# Mutating a nanobody against a *Coemansia erecta* protein

The target is a GST C-terminal domain-containing protein from *Coemansia erecta*.

Target sequence: MVARQVELRTQINDVYELALMHKIGSTEERKIVMEKFAGAARAIIRYHEKVLEANGGNGHYFGDRVTYMDIVVLAFFCALNGQIAADMPQALDFFSEQSAPLLNKVYTTTAREPALAEFVASFRK

Starting nanobody, numbered sequentially along the chain: QVQLVESGGGLVQAGGSLRLSCAASGYTFSTYVVGWYRQAPGKERELVAGISARLGITYYADSVKGRFTISRDNAKNTVYLQMNSLKPEDTAVYYCAAYGFGFGLREYWGQGTQVTVSS

This is the structural model for those sequences.
């Protein structure tokens, strides 16, 4: 399912892009970017939550093991909780456990993986 | 590792134009957000212009709006800053910075190119 993974990854990359444009923009530009961020976040939640529900809501995008998309989401939430929230704390509200329960489950499930402990720690530097 | 090289700086008379280039090597530049910064003598580095990777969003500092244009050519793996109606106040070292989204937000800088605008 390479095409599906590219689609899912592209949506995450768009949110990263908007977060960065918010960081470097003026006050007026930040407002416009925030509205686009909200739209992008809602689109991710609608699509990714359905994909995760179709996999049984088990904390994985595919099957019952950590795969590529799980790591993508881990990295995204680490950045969201750190670098992104430092500039744009409102971003946390869009990806709350209430708004995105299955995405948060991917994050927490994948973050427990011992092989990824150093990767997770790199976001706190 | 991403390496950024700026070019196109130089000496120009007030009212003139220059086009700066920022070329990346080692990775496809098309997935990076790019910002142009400048630092004048005795001043802090300031963001001048920024361009998104995919979303068609640009940013300009108020001091350059209407005079400077940022653009990208993904086929050439290059981002440009077209600087028109140049003023002595635009004299600075200009830096490009690229922001990647691999595993975390990554920031890369070029060495800078001097722009000098004579009266």
């Amino acid at each position: 399912m390479v095409a599906r993974q590219v689609e899912l990854r592209t949506q995450i990359n768009d949110v990263y892009e908007l977060a960065l444009m918010h960081k470097i923009g003026s006050t007026e530009e930040r407002k416009i970017v925030m509205e686009k961020f909200a739209g992008a976040a809602r689109a991710i939640i609608r699509y990714h939550e359905k994909v995760l529900e179709a996999n049984g809501g088990n904390g994985h995008y595919f099957g019952d093991r950590v795969t590529y998309m799980d790591i993508v989401v881990l990295a995204f939430f680490c950045a969201l909780n750190g670098q992104i929230a430092a500039d744009m704390p409102q971003a946390l509200d869009f990806f709350s456990e209430q708004s995105a329960p299955l995405l948060n489950k991917v994050y927490t499930t994948t973050a427990r993986e011992p092989a990824l402990a150093e990767f997770v720690a790199s976001f706190r530097k | 590792q991403v390496q950024l090289v700026e070019s196109g700086g130089g000496l120009v008379q007030a009212g003139g134009s220059l086009r700066l280039s920022c070329a990346a090597s080692g990775y496809t530049f098309s997935t990076y957000v790019v910002g142009w910064y400048r630092q004048a003598p005795g001043k802090e580095r300031e963001l001048v212009a920024g361009i998104s990777a995919r979303l068609g969003i640009t940013y300009y500092a108020d001091s350059v709006k209407g005079r400077f244009t940022i653009s990208r050519d993904n086929a050439k793996n290059t981002v440009y800053l077209q600087m028109n109606s140049l003023k002595p106040e635009d004299t600075a070292v200009y830096y490009c910075a690229a922001y990647g989204f691999g595993f975390g937000l990554r920031e890369y800088w070029g060495q800078g190119t001097q722009v000098t605008v004579s009266s």

Every structure and verdict on binding here is computed, and none has been tested by experiment.

## Round 1: L55I, Y99I and F101H

The binder's Leu55, in CDR2, touches target Asp14, Glu17 and Leu18. In CDR3, Tyr99 meets target Leu20, and Phe101 meets Tyr16 and Glu17. What happens when all three change?

The design ranks lower than its parent, the starting nanobody. It cannot be placed reliably on the target, and no single mutation can be blamed.

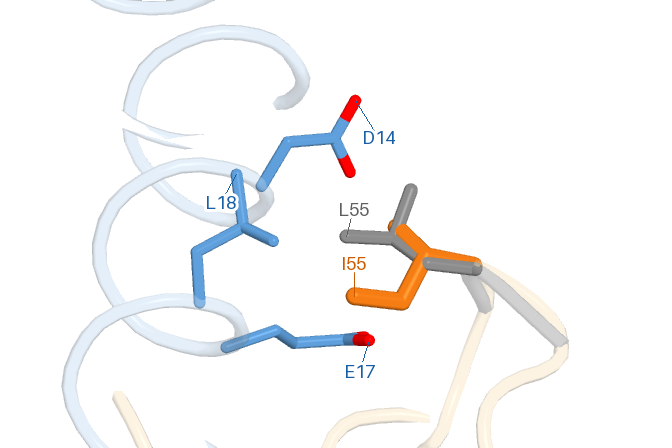
L55I beside target Asp14, Glu17 and Leu18, with the old side chain gray, the new one orange and target residues blue. Here and below, any dashes link polar atoms that lie close in one sampled model; a bond that most other predictions lack is treated as absent in the text.

## Round 2: R106L

Arg106, in CDR3, has no lasting contact with the target. Does a leucine there matter?

It brings a large predicted gain, and this design becomes the parent. Leu106 makes no steady contact either, but binder Phe101 now reaches target Ile84. Removing a long, charged side chain may help the loop settle.

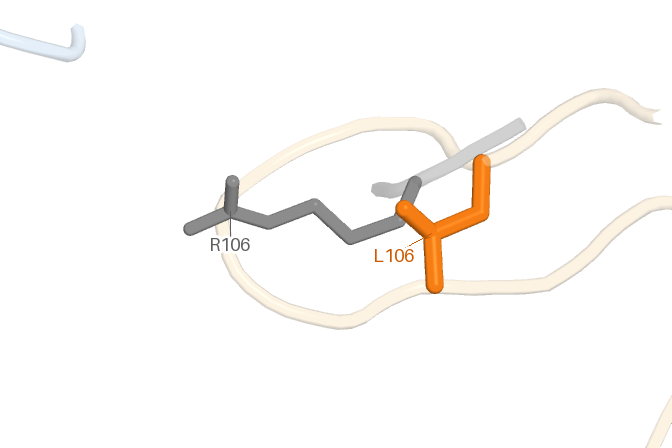
R106L, with no target residue near enough to draw.

## Round 3: F101Y

Binder Phe101 lies among target Tyr16, Leu20, Ala79 and Ile84. How does an added hydroxyl fare?

The mutant is predicted to bind worse and is dropped. Tyr101 loses Ala79 and forms no hydrogen bond, so its hydroxyl probably sits unpaired in greasy surroundings.

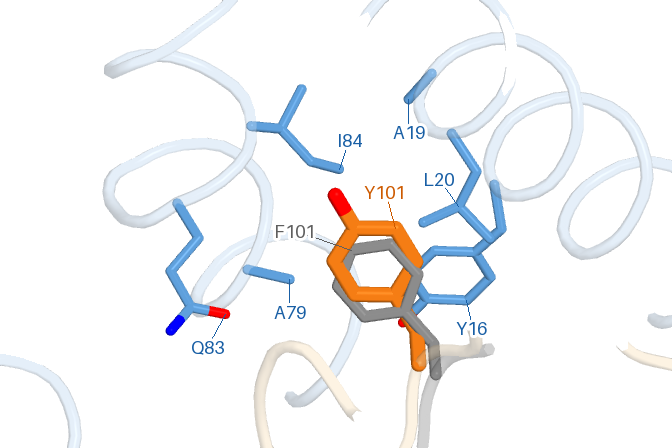
F101Y among target Tyr16, Leu20, Ala79 and Ile84.

## Round 4: A53L, F101Y and F103P

Binder Ala53 hydrogen-bonds through its backbone to target Glu17, and binder Phe103 touches target Phe119. What if both change along with Phe101?

The combination ranks far higher, and all three mutations carry forward. Leu53 keeps the backbone bond, and Pro103 meets target Phe123. Tyr101 trades target Ala79 for Ala19, Gln83 and Asp87, hydrogen-bonding to the last. Elsewhere, binder Tyr32 gains a hydrogen bond to target Asn13, while binder Leu105 loses one to Gln83.

Proline may reshape CDR3 so that the hydroxyl finds a partner, though this round cannot divide the credit.

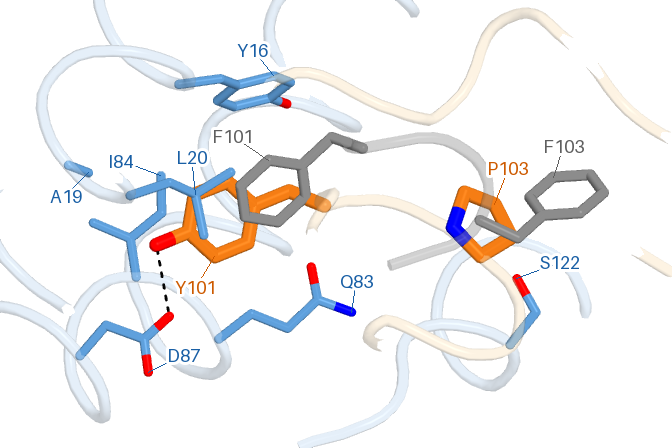
F101Y and F103P near target Tyr16, Gln83, Asp87 and Ser122.

## Round 5: Y101F

Binder Tyr101 now spans target Tyr16 and Leu20 on one side and Ile84 and Asp87 on the other. What does restoring phenylalanine do?

It is predicted to weaken binding greatly, so tyrosine stays. The ring returns to Ala79, the Asp87 bond disappears, and binder Gly102 loses its backbone bond to target Gln83. In this version of the loop, the hydroxyl appears to be an anchor.

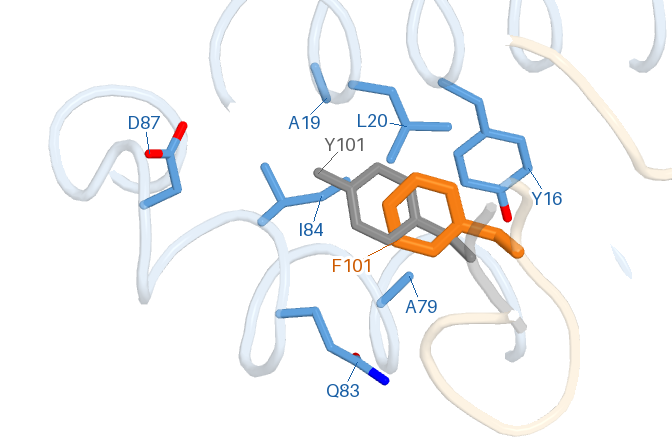
Y101F near target Tyr16, Ala79, Ile84 and Asp87.

## Round 6: S52D and T58S

In CDR2, Ser52 hydrogen-bonds to target Glu17 and touches Met21, which binder Thr58 only grazes. Can aspartate and serine take their places?

The pair is computed to be strongly unfavorable and is discarded. No dependable binding geometry emerges. Repulsion between Asp52 and Glu17 is plausible, but T58S may contribute.

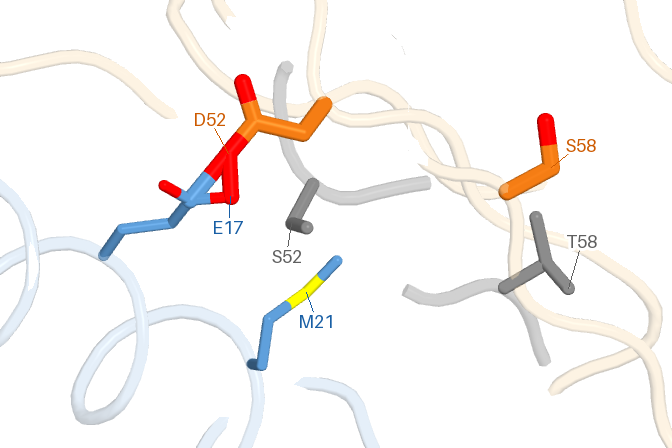
S52D and T58S beside target Glu17 and Met21.

## Round 7: L55Y and L106V

Binder Leu55 rests on target Asp14, Glu17 and Leu18, and binder Leu106 now touches target Gln83. What comes of enlarging one and shrinking the other?

A large predicted loss follows, and both leucines remain. The modelled placement is too uncertain for contacts to explain why.

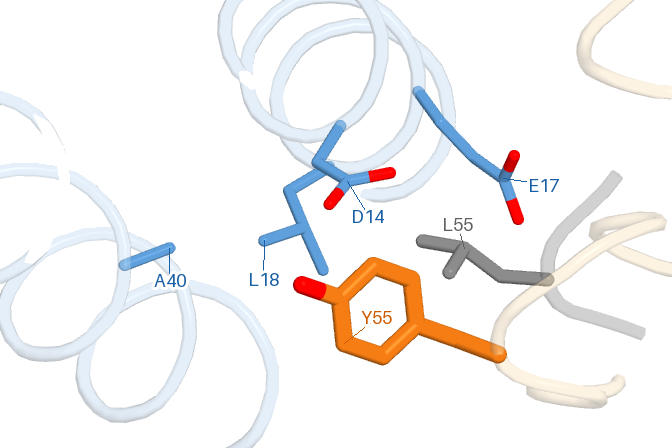
L55Y near target Asp14, Glu17, Leu18 and Ala40.

## Round 8: Y32K and Y101W

Tyr32, in CDR1, hydrogen-bonds to target Asn13 and lies along Tyr16, Glu17 and Leu20. Binder Tyr101 bonds to target Asp87. How do lysine and tryptophan compare?

They rank far lower, leaving the parent unchanged. Both hydrogen bonds vanish, Lys32 loses Tyr16, and Trp101 loses target Ala19 and Asp87. Each tyrosine seems to combine ring packing with a well-placed hydroxyl, and either mutation could be responsible.

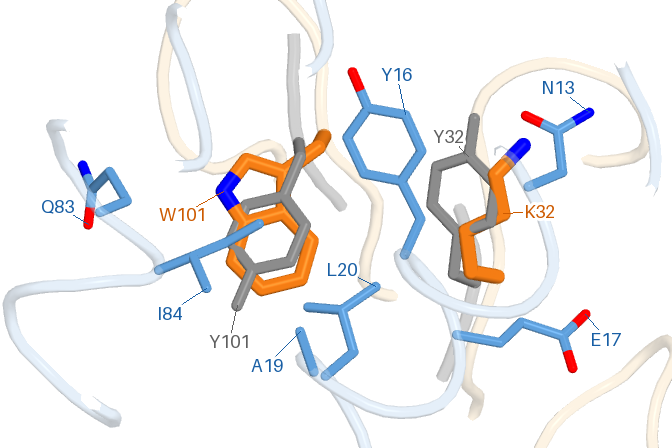
Y101W and Y32K near target Asn13, Tyr16, Leu20 and Ile84.

## Round 9: Y59H, G102L and P103R

The binder's Tyr59, Gly102 and Pro103 contact target Glu29, Gln83 and Phe123, respectively. Where does replacing all three lead?

Predicted binding is about the same, and the parent stays. His59 hydrogen-bonds to the backbone of target Met21, and Arg103 bonds to target Ser122 and Arg124. However, Leu102 gives up the Gln83 bond, and binder Tyr101 loses its packing against target Asp87. The gains and losses may cancel.

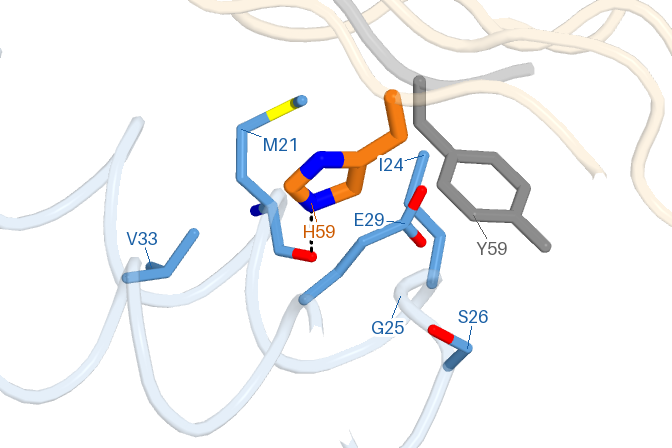
Y59H near target Met21, Ile24, Gly25 and Glu29.

## Round 10: Y32Q

Binder Tyr32 lies along a target helix and bonds to its Asn13. Can glutamine, also a hydrogen-bonding residue, stand in?

The mutation is computed to be unfavorable and is set aside. Gln32 still touches target Tyr16, Glu17 and Leu20 but misses Asn13, perhaps because it is shorter and more flexible.

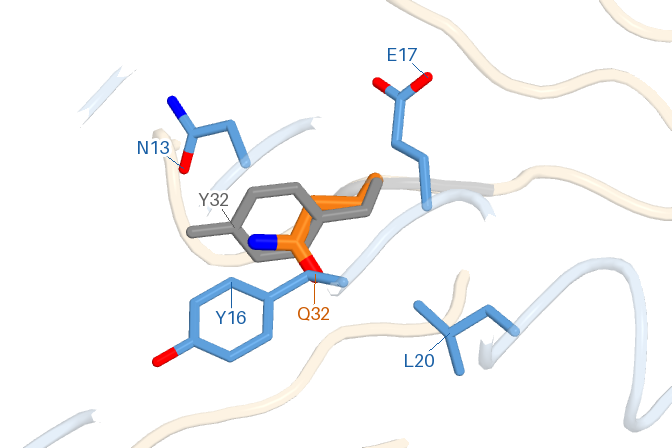
Y32Q beside target Asn13, Tyr16, Glu17 and Leu20.

## Round 11: L55F and T58S

Binder Leu55 contacts target Asp14, Glu17 and Leu18, while binder Thr58 brushes Met21. What about phenylalanine and serine?

This design is predicted to bind much worse and is not kept. Phe55 retains the same partners and Ser58 loses only a marginal contact, so the contacts leave the result unexplained.

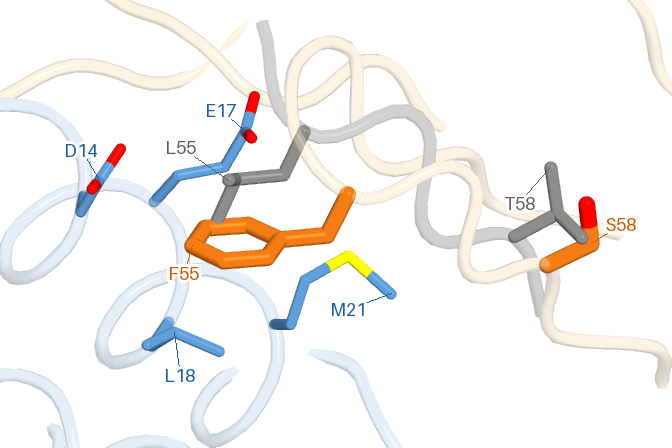
L55F and T58S near target Asp14, Glu17, Leu18 and Met21.

## Round 12: Y99S

Binder Tyr99 covers target Leu20, Lys23 and Ile24. Is a small polar residue enough here?

Serine ranks far lower, so tyrosine remains. Ser99 scarcely reaches Leu20, and binder Tyr101 no longer packs against target Asp87. The large ring probably buries this mostly nonpolar patch and supports the loop.

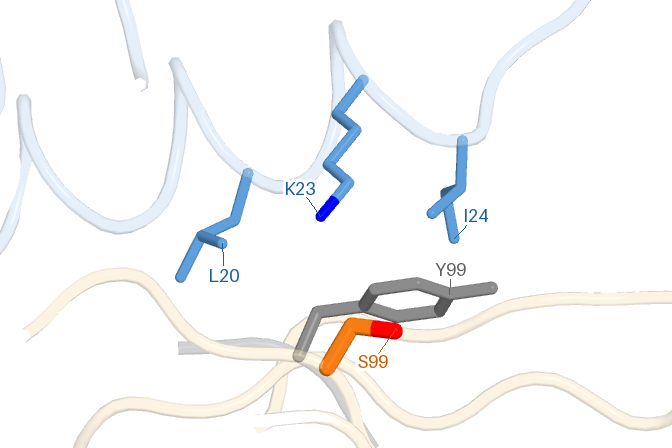
Y99S facing target Leu20, Lys23 and Ile24.

## Round 13: S30R and G100R

Ser30, in CDR1, has no stable target contact, and Gly100, in CDR3, just brushes target Leu20. What do two arginines do?

They are predicted to strengthen binding, and both join the parent. Arg30 only grazes target Asn13 and Glu17, and Arg100 grazes Leu20, while binder Leu53 loses its backbone bond to Glu17. These contacts do not explain the gain. Positive charge may complement target Asp14 and Glu17 from a distance, though neither arginine is tested alone.

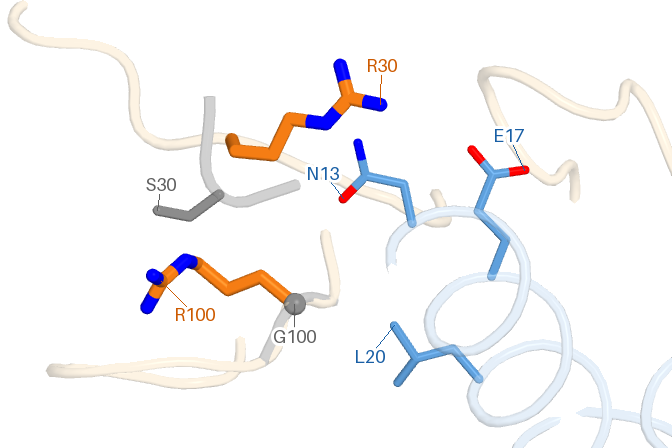
S30R and G100R near target Asn13, Glu17 and Leu20.

## Round 14: Y101F

Binder Tyr101 still bonds to target Asp87. With the arginines present, can it spare its hydroxyl?

The predicted loss is again large, and Tyr101 is retained. Phe101 keeps all the ring's partners except Asp87, while binder Gly102 again loses its bond to target Gln83. This supports the idea that the hydroxyl holds the loop in place.

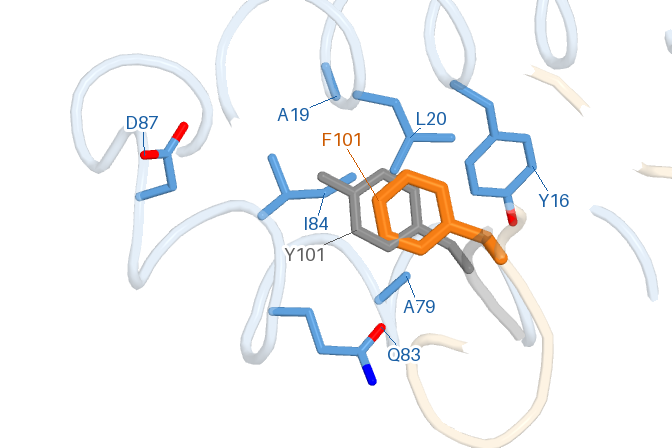
Y101F among target Tyr16, Ala19, Gln83 and Asp87.

## Round 15: I51S

Ile51, in CDR2, makes only glancing contact with target Met21. Does serine make a difference?

It is computed to be highly unfavorable and is rejected. Ser51 still skims Met21, but binder Tyr32 loses target Asn13 and Tyr16. Isoleucine here typically faces a nanobody's core, so it may brace the binding loops.

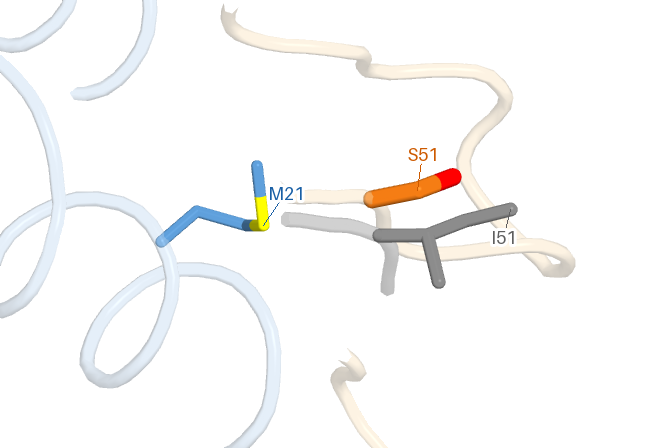
I51S near target Met21.

## Round 16: G102L

The backbone of binder Gly102 hydrogen-bonds to target Gln83. How does leucine fare without its companions from round 9?

Alone, it ranks far lower, and glycine stays. Leu102 has no steady contact, binder Leu106 leaves Gln83, and binder Tyr99 leaves target Lys23. Glycine may permit a backbone shape that leucine resists, a cost that the other round 9 mutations apparently offset.

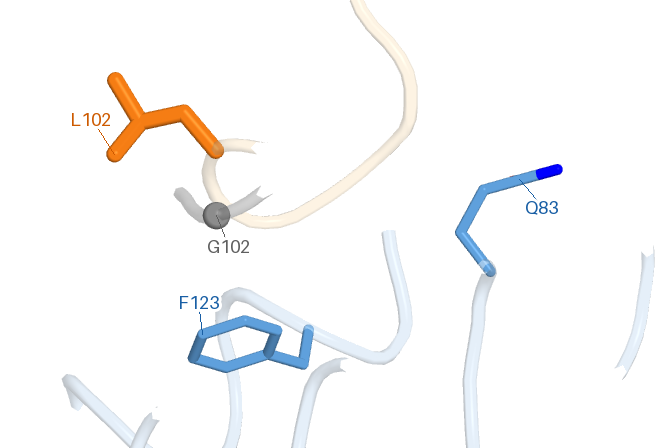
G102L near target Gln83 and Phe123.

## The final design

The best design comes from round 13. It carries S30R, A53L, G100R, F101Y, F103P and R106L, has a confidently modelled interface, and is predicted to bind far better than the start.

Final sequence: QVQLVESGGGLVQAGGSLRLSCAASGYTFRTYVVGWYRQAPGKERELVAGISLRLGITYYADSVKGRFTISRDNAKNTVYLQMNSLKPEDTAVYYCAAYRYGPGLLEYWGQGTQVTVSS

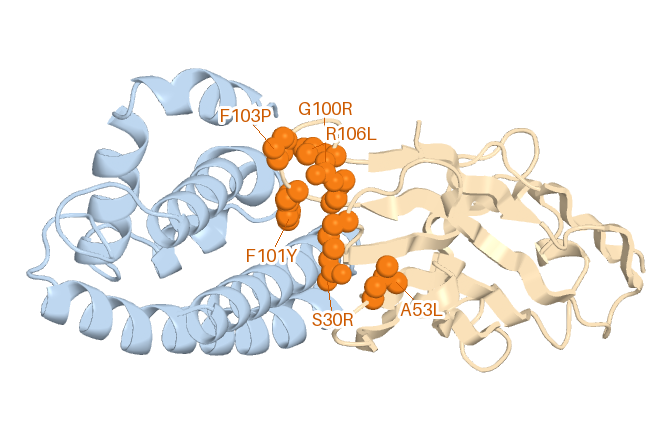
The final complex, with the target pale blue, the binder pale orange and mutated side chains as orange spheres.

## What this target wants from a binder

The predictions favor tyrosines at binder positions 32, 99 and 101, along the target helix from Asn13 to Ile24. Tyr32 pairs with target Asn13, and Tyr99 covers Leu20, Lys23 and Ile24. Tyr101 outranks phenylalanine only where it reaches target Asp87, as it does once Leu53 and Pro103 are present.

In CDR2, the best design engages target Glu17 through Ser52 and the backbones of Arg54 and Leu55, while Arg54 forms a salt bridge with target Asp14. The predictions also favor supporting residues in the binder: hydrophobic Ile51, flexible Gly102, leucine over arginine at 106, and the arginine pair at 30 and 100.

They argue against shrinking Ile51 or Tyr99, removing a paired tyrosine hydroxyl, or adding bulk at 102 alone. An acid at 52, replacements for Leu55 and serine at 58 also look risky, though each is tested only in combination.